The target is the large polyvalent protein associated domain-containing protein from Acidithiobacillus.

Target sequence: MAIMTQEKKATIATELKKFMPKDWKYSLSVRHHSEIVMIIRSAPIDLLEASGHAGDKECRVSRYFRPAELFPKNPELAELFGKIKDALNLGNYDKSDVMTDYFDVGHYVDLRIGKWDKPFQIAA

Starting nanobody, numbered sequentially along the chain: QVQLQESGGGLVQAGSSLRLACAATGSTSGIILMGWYRQAPGKQRGMVAIIDINGNTDYADSVKGRFTISRDNAKNTVYLQMNSLKPEDTATYYCHALSEDLSSDDPDLIDYWGQGTQVTVSS

A model of the two together, with the target as the first chain:
Amino acid sequence: MAIMTQEKKATIATELKKFMPKDWKYSLSVRHHSEIVMIIRSAPIDLLEASGHAGDKECRVSRYFRPAELFPKNPELAELFGKIKDALNLGNYDKSDVMTDYFDVGHYVDLRIGKWDKPFQIAA
Amino acid sequence: QVQLQESGGGLVQAGSSLRLACAATGSTSGIILMGWYRQAPGKQRGMVAIIDINGNTDYADSVKGRFTISRDNAKNTVYLQMNSLKPEDTATYYCHALSEDLSSDDPDLIDYWGQGTQVTVSS
Repeated sequence: MAIMTQEKKATIATELKKFMPKDWKYSLSVRHHSEIVMIIRSAPIDLLEASGHAGDKECRVSRYFRPAELFPKNPELAELFGKIKDALNLGNYDKSDVMTDYFDVGHYVDLRIGKWDKPFQIAA
Repeated sequence: QVQLQESGGGLVQAGSSLRLACAATGSTSGIILMGWYRQAPGKQRGMVAIIDINGNTDYADSVKGRFTISRDNAKNTVYLQMNSLKPEDTATYYCHALSEDLSSDDPDLIDYWGQGTQVTVSS
């Protein structure tokens, strides 16, 4: 049911390139043929502090996150992360029905700020 | 790891056409999209056209209907067909590639740039 392909990833990457700031570094990968994974490696602003995770090495952003709640004091970051969320969900759906134990999503999304073995870095 | 070589620029009159080419060499298997950006004096570099490995394209509004990006089926060369050229199209045109590092479990996306080719459109 959940399917993520290199073709879908390329489409998502193309959409991200339309709006992502040029000085941000990030990765985009396919996991288990069902999940798109985006890891923001560096940016010129402390994203961990801005999202309330100061001092952490990473932050896994909930796939249901609300941008204004993630960045309550930075509406420009909230807007940007809203666009990131939309791009990562391009072509996605959720037709799951918990009453019938039926799980049907187009693909899963994993967005992270940094990673434990490659922590987020503030760029110059 | 990826080297980009542009060609096809020059001086032409308004209304003319030019075709830019960009050949990618090196570690090209990780390229997921390529495109063209341009920069006029005193301006920031801006996107002109992009094409991904699926053939999906996008264009700046100022060039839609006049410029066409295409990719060689061998996938290492992209072209920009520029028709109905205007003086406002005068700029240095840069080839761009977005590539992933295939040696990593979480491959970074890396931007590569060519050295640029000049397009000058006289009225």

All structures and effects here are computed rather than measured, with each effect drawn from a comparison of predicted interfaces.

## Asp52Gly

Asp52, in the binder's CDR2, hydrogen-bonds to Thr14 on a target helix. The predicted effect of Asp52Gly is weaker binding, so the starting design remains the template, the best design so far. The mutant cannot be placed reliably on the target. Glycine leaves no side chain to meet the helix and may also loosen the loop.

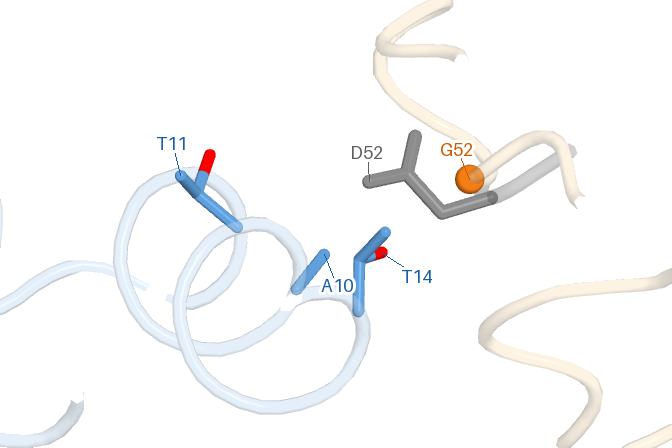
Asp52Gly near target Ala10, Thr11 and Thr14, with the old side chain in gray, the new residue in orange and the target's residues in blue. Dashes in these pictures mark polar contacts in a single prediction; a bond that most other predictions lack is treated as absent in the text.

## Pro107His

Pro107, in CDR3, rests against Ser29 on a target strand. This mutant's modelled binding is stronger than the template's, and it becomes the new template.

His107 keeps the Ser29 contact and adds a backbone hydrogen bond with target Leu28. Unlike proline, histidine has a backbone NH to donate, so the gain may owe more to the main chain than to the ring. Elsewhere, binder Asp106 trades its backbone hydrogen bond to target Arg41 for a salt bridge, and binder Asp58 loses its salt bridge to target Lys18.

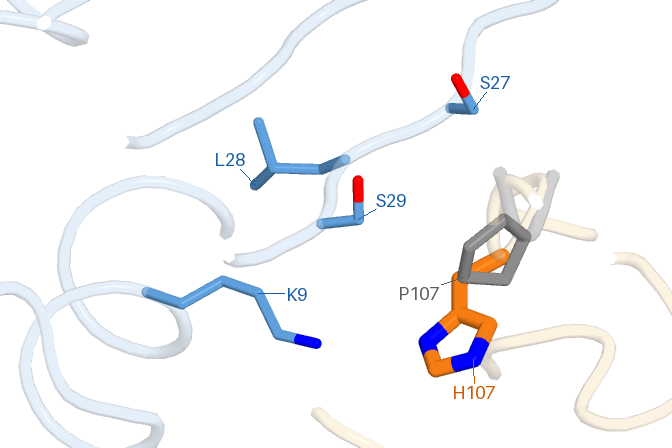
Pro107His with target Lys9, Ser27, Leu28 and Ser29.

## Leu109Phe

Leu109, in CDR3, pairs its backbone with target Tyr26 and nestles against Tyr26 and Leu28. The mutant's predicted affinity is far lower than the template's, and Leu109 stays. No dependable binding arrangement emerges. The rigid phenyl ring is probably too bulky here and may disturb the backbone pairing.

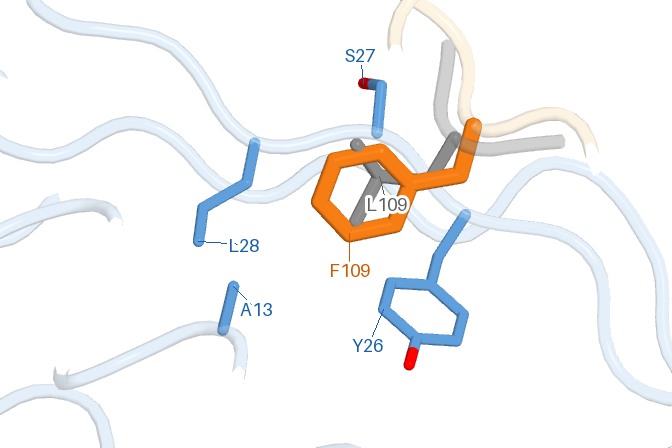
Leu109Phe with target Ala13, Tyr26, Ser27 and Leu28.

## Asp108Asn

Asp108, in CDR3, forms a salt bridge with Arg41 on a target strand. In computed binding, Asp108Asn underperforms the template and is dropped.

Asn108 still hydrogen-bonds to Arg41, while binder Asp106 loses close contact with target Ile39 and Arg41 and gains a salt bridge to Lys118. Since the two side chains are nearly the same shape, the missing charge is the likely cause.

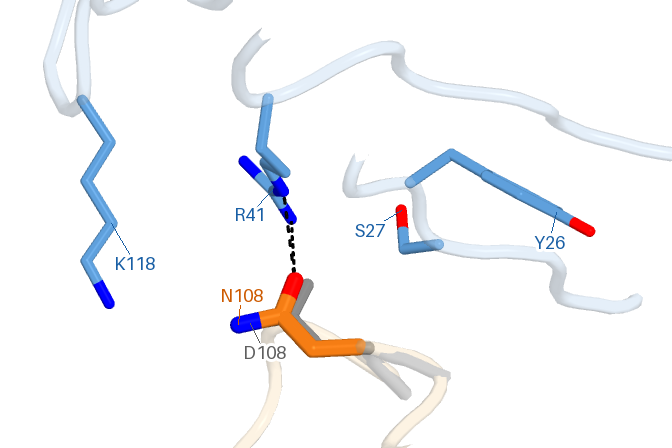
Asp108Asn with target Tyr26, Ser27, Arg41 and Lys118.

## Leu33Ile

Leu33, in CDR1, lies against Thr14 and Lys17 of the target helix. Leu33Ile is expected to make binding neither stronger nor weaker, and the template is unchanged. Ile33 keeps both contacts and also reaches Ala13. An aliphatic side chain of the same size seems to cover this patch about equally well.

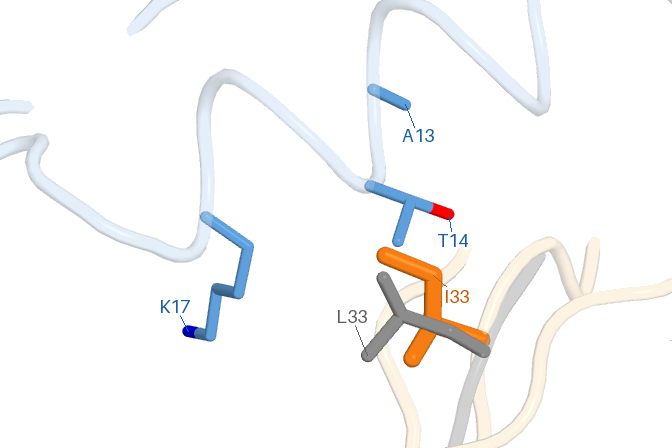
Leu33Ile with target Ala13, Thr14 and Lys17.

## Asp106Trp

Asp106, in CDR3, touches target Ile39 and Arg41 and makes salt bridges with Arg41 and Lys115. Predicted binding for Asp106Trp is much weaker than for the template, which keeps its aspartate. The mutant's position on the target is uncertain. Tryptophan removes the charge that complements this basic patch and adds considerable bulk, and either could be responsible.

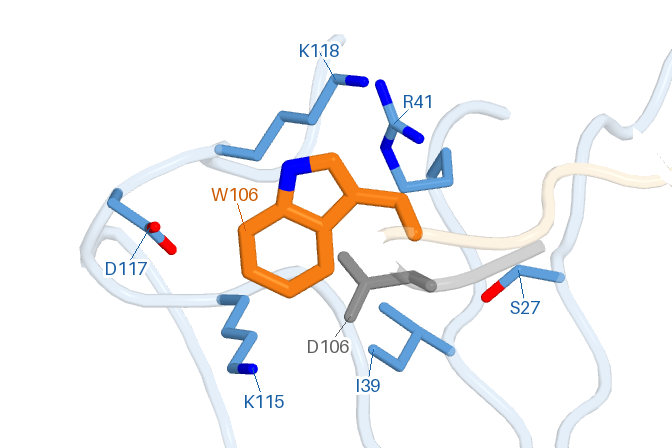
Asp106Trp with target Ser27, Ile39, Arg41, Lys115, Asp117 and Lys118.

## Asp58Gln

Asp58, in CDR2, sits against Lys18 of the target helix. Compared with the template, the mutant appears to have lower affinity in the prediction, and it is set aside.

Gln58 keeps the contact and hydrogen-bonds to Lys18, but binder Asp52 loses its close fit against target Thr14. A negative charge near the lysine may be worth more than a neutral hydrogen bond, even though this template shows no salt bridge there.

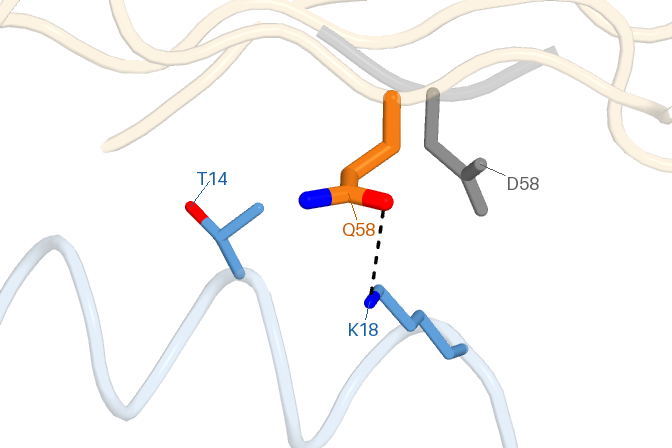
Asp58Gln with target Thr14 and Lys18.

## Leu33Ala

This replacement shortens the CDR1 leucine that covers target Thr14 and Lys17. The mutant's modelled binding falls far short of the template's, so leucine is retained. The prediction settles on no trustworthy complex. A lone methyl group probably leaves a gap against the helix.

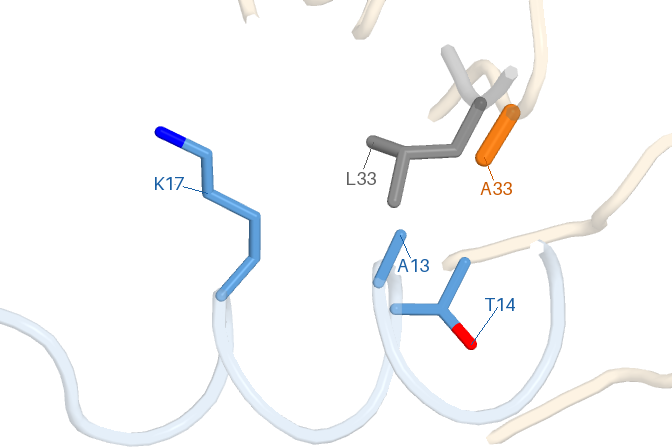
Leu33Ala with target Ala13, Thr14 and Lys17.

## Leu33Tyr

Here an aromatic ring replaces the same leucine beside target Thr14 and Lys17. The predicted effect is much weaker binding, and the template stands. Again the binder has no well-defined placement. Taken with the isoleucine and alanine mutants, this suggests a space that suits a medium-sized side chain and cannot hold a large ring.

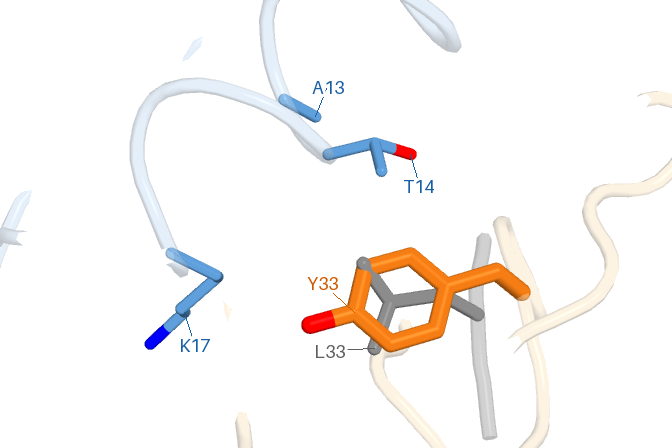
Leu33Tyr with target Ala13, Thr14 and Lys17.

## Asp58Arg

Asp58Arg reverses the charge of the CDR2 residue touching target Lys18. Its computed binding is far weaker than the template's, and it is not kept. No reliable docking is found, plausibly because the long, positive side chain is repelled by Lys18. The order of aspartate, then glutamine, then arginine fits a preference for negative charge.

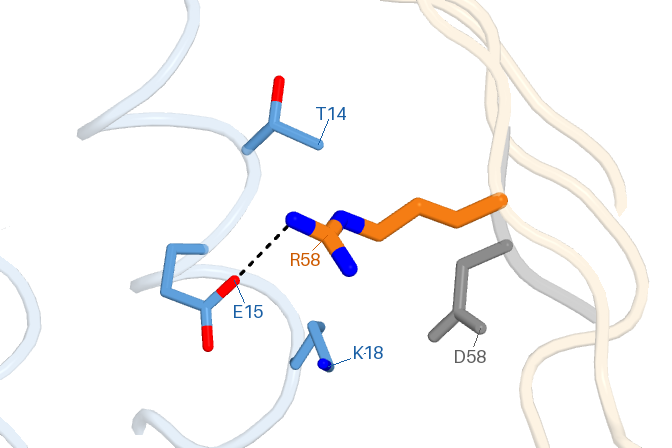
Asp58Arg with target Thr14, Glu15 and Lys18.

## Glu100Trp

Glu100, in CDR3, forms a salt bridge with Lys9 on the target helix. The mutant's expected affinity is much lower than the template's, so Glu100 remains. How the mutant would sit on the target is unresolved. Tryptophan cannot form the ion pair, and its ring may also crowd the site.

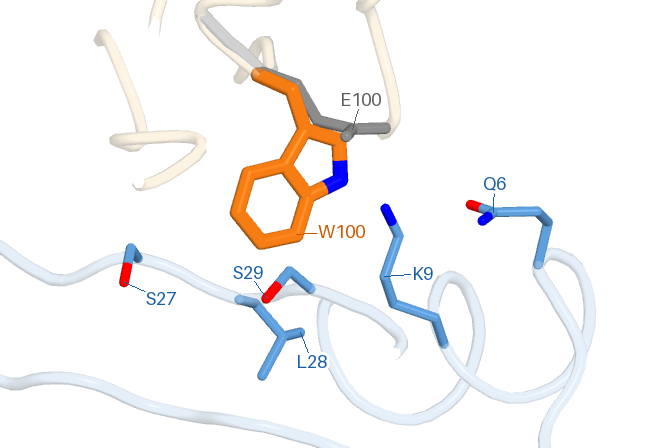
Glu100Trp laid onto the earlier design's pose, with target Gln6, Lys9, Ser27, Leu28 and Ser29.

## Asp111Glu

Asp111, in CDR3, makes a salt bridge with target Lys17. The mutant's predicted binding parallels the template's, and the replacement is not adopted. Glu111 forms the same bridge, the flexible lysine presumably accommodating the extra methylene.

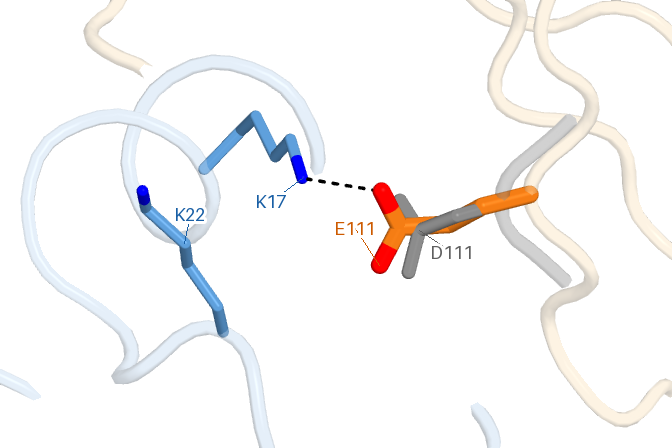
Asp111Glu with target Lys17 and Lys22.

## Leu33Ser

Leu33Ser puts a small polar residue in place of the leucine contacting target Thr14 and Lys17. The likely effect, as modelled, is weaker binding, and the template keeps Leu33.

Ser33 only grazes Thr14. Binder Asp52 loses its contacts with Thr14 and binder Asn54 its hydrogen bond to Thr11, while binder Asp58 regains its salt bridge to Lys18 and binder Leu98 reaches Ala13. Lost hydrophobic cover probably accounts for the decline, although the contacts do not explain why serine costs less than alanine.

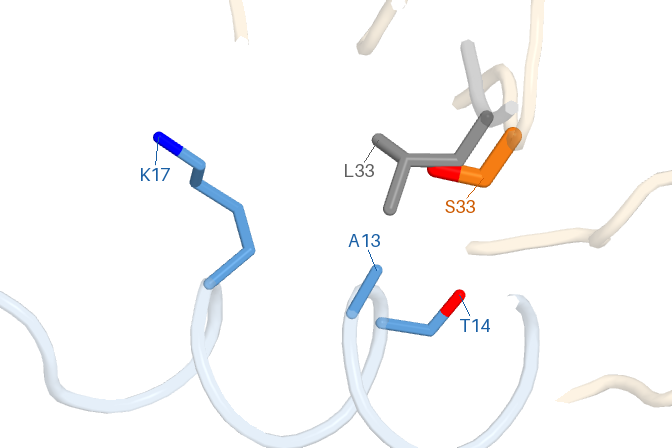
Leu33Ser with target Ala13, Thr14 and Lys17.

## Asn54Tyr

Asn54, in CDR2, hydrogen-bonds to target Thr11 and to the backbone of Glu7. This mutant's predicted binding is far stronger than the template's, and it becomes the template, now carrying Asn54Tyr/Pro107His.

Tyr54 gives up those bonds and lies across Gln6, Glu7 and Ala10. A broad ring covering the helix probably contributes more than hydrogen bonds for which water can compete. The binder's framework also engages, with Tyr37 hydrogen-bonding to the backbone of target Lys17 and Met47 touching Lys18. Binder Ile32 loses its contacts with Ala10 and Ala13, and Asp52 loses its hydrogen bond to Thr14, so that bond appears dispensable in this setting.

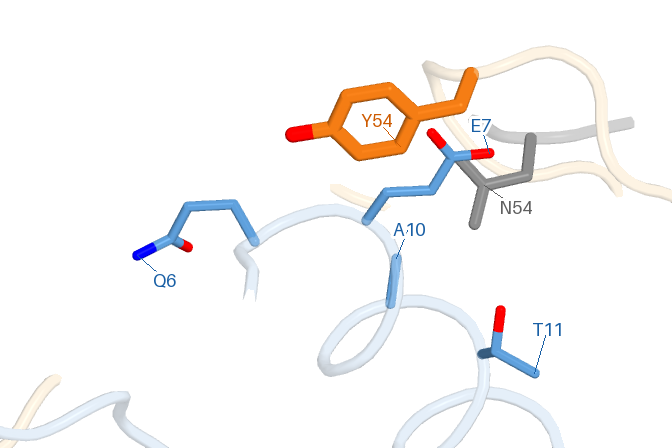
Asn54Tyr with target Gln6, Glu7, Ala10 and Thr11.

## Asn56Arg

In the current template, Asn56 of CDR2 hydrogen-bonds to target Glu7. The computed affinity of Asn56Arg is lower than the template's, and Asn56 stays.

Arg56 forms a salt bridge with Glu7 and hydrogen-bonds to its backbone and to Thr11, while binder Tyr37 loses its bond to target Lys17. The richer local contacts do not explain the result. Immobilizing and desolvating an arginine may cost more than they return.

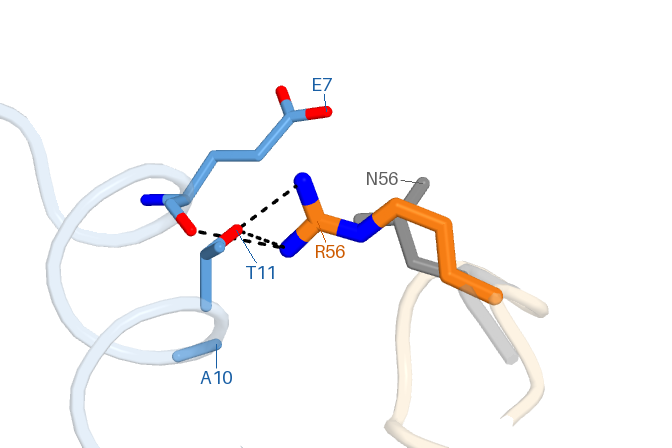
Asn56Arg with target Glu7, Ala10 and Thr11.

## Ser104Asp

Ser104, in CDR3, has no consistent contact with the target. In predicted binding, Ser104Asp outperforms the template and is carried forward alongside Asn54Tyr/Pro107His.

Asp104 makes only glancing contact with target Arg41 and Lys118. With no salt bridge evident, the benefit may come from longer-range attraction to this basic patch.

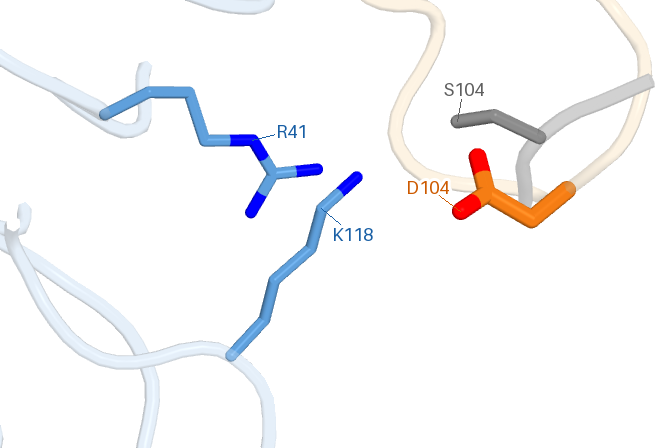
Ser104Asp with target Arg41 and Lys118.

## Tyr54Asn

This replacement restores the original CDR2 asparagine where Tyr54 covers target Gln6, Glu7 and Ala10. The modelled effect is much weaker binding, so the template retains tyrosine.

Asn54 recovers its hydrogen bonds to Thr11 and the Glu7 backbone, and binder Asp52 again bonds to Thr14. However, Gln6 and Ala10 lose the ring's cover, and binder Asn56 loses its bond to Glu7. The reversal supports the inference that aromatic contact matters more here than the restored polar bonds, even with Asp104 present.

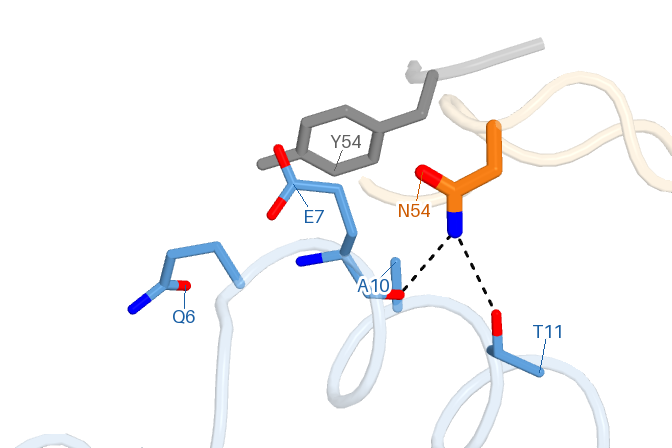
Tyr54Asn with target Gln6, Glu7, Ala10 and Thr11.

## Ile50Thr

Ile50, in CDR2, leans on target Thr14. This mutant's predicted binding is on par with the template's, which is left as it is. Thr50 only brushes Thr14, suggesting that close contact from this position adds little.

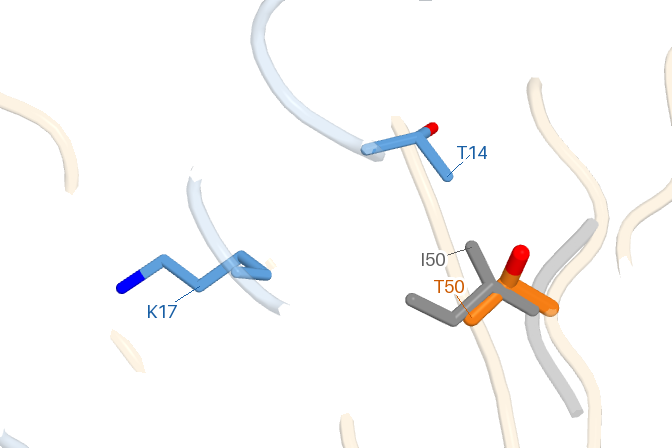
Ile50Thr with target Thr14 and Lys17.

## The resulting design

The best design overall is Asn54Tyr/Ser104Asp/Pro107His. It is predicted to bind far more strongly than the starting nanobody, and its interface is modelled with confidence.

Final sequence: QVQLQESGGGLVQAGSSLRLACAATGSTSGIILMGWYRQAPGKQRGMVAIIDIYGNTDYADSVKGRFTISRDNAKNTVYLQMNSLKPEDTATYYCHALSEDLSDDDHDLIDYWGQGTQVTVSS

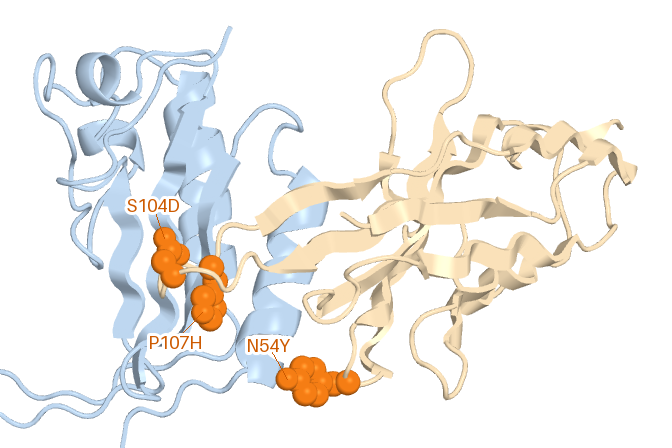
The whole final complex, with the target in pale blue, the binder in pale orange and the side chains that differ from the start as orange spheres.

## What the predictions favor

Along the target helix, the predictions favor well-fitted nonpolar contact. Binder position 54 does much better with tyrosine over target Gln6, Glu7 and Ala10 than with asparagine. Position 33 needs a medium aliphatic side chain, leucine or isoleucine, against Thr14. Position 50 is more forgiving and accepts threonine.

At the target strand, they favor backbone pairing from CDR3, with binder His107 bonding to Leu28 and binder Leu109 to Tyr26. Position 107 appears to want a free backbone NH, and position 109 prefers leucine to phenylalanine.

The target's basic residues call for acidic partners on the binder: Asp58 for Lys18, Glu100 for Lys9, Asp106 for Arg41 and Lys115, Asp108 for Arg41, and aspartate or glutamate at 111 for Lys17. A further aspartate at 104 helps near Arg41 and Lys118.

The predictions argue against removing the charge at binder positions 58, 100, 106 or 108, and against introducing aromatic rings at 33, 100, 106 or 109. They also disfavor alanine or serine at 33, glycine at 52, and arginine at 56 or 58, even where, as at 56, the arginine gains a salt bridge.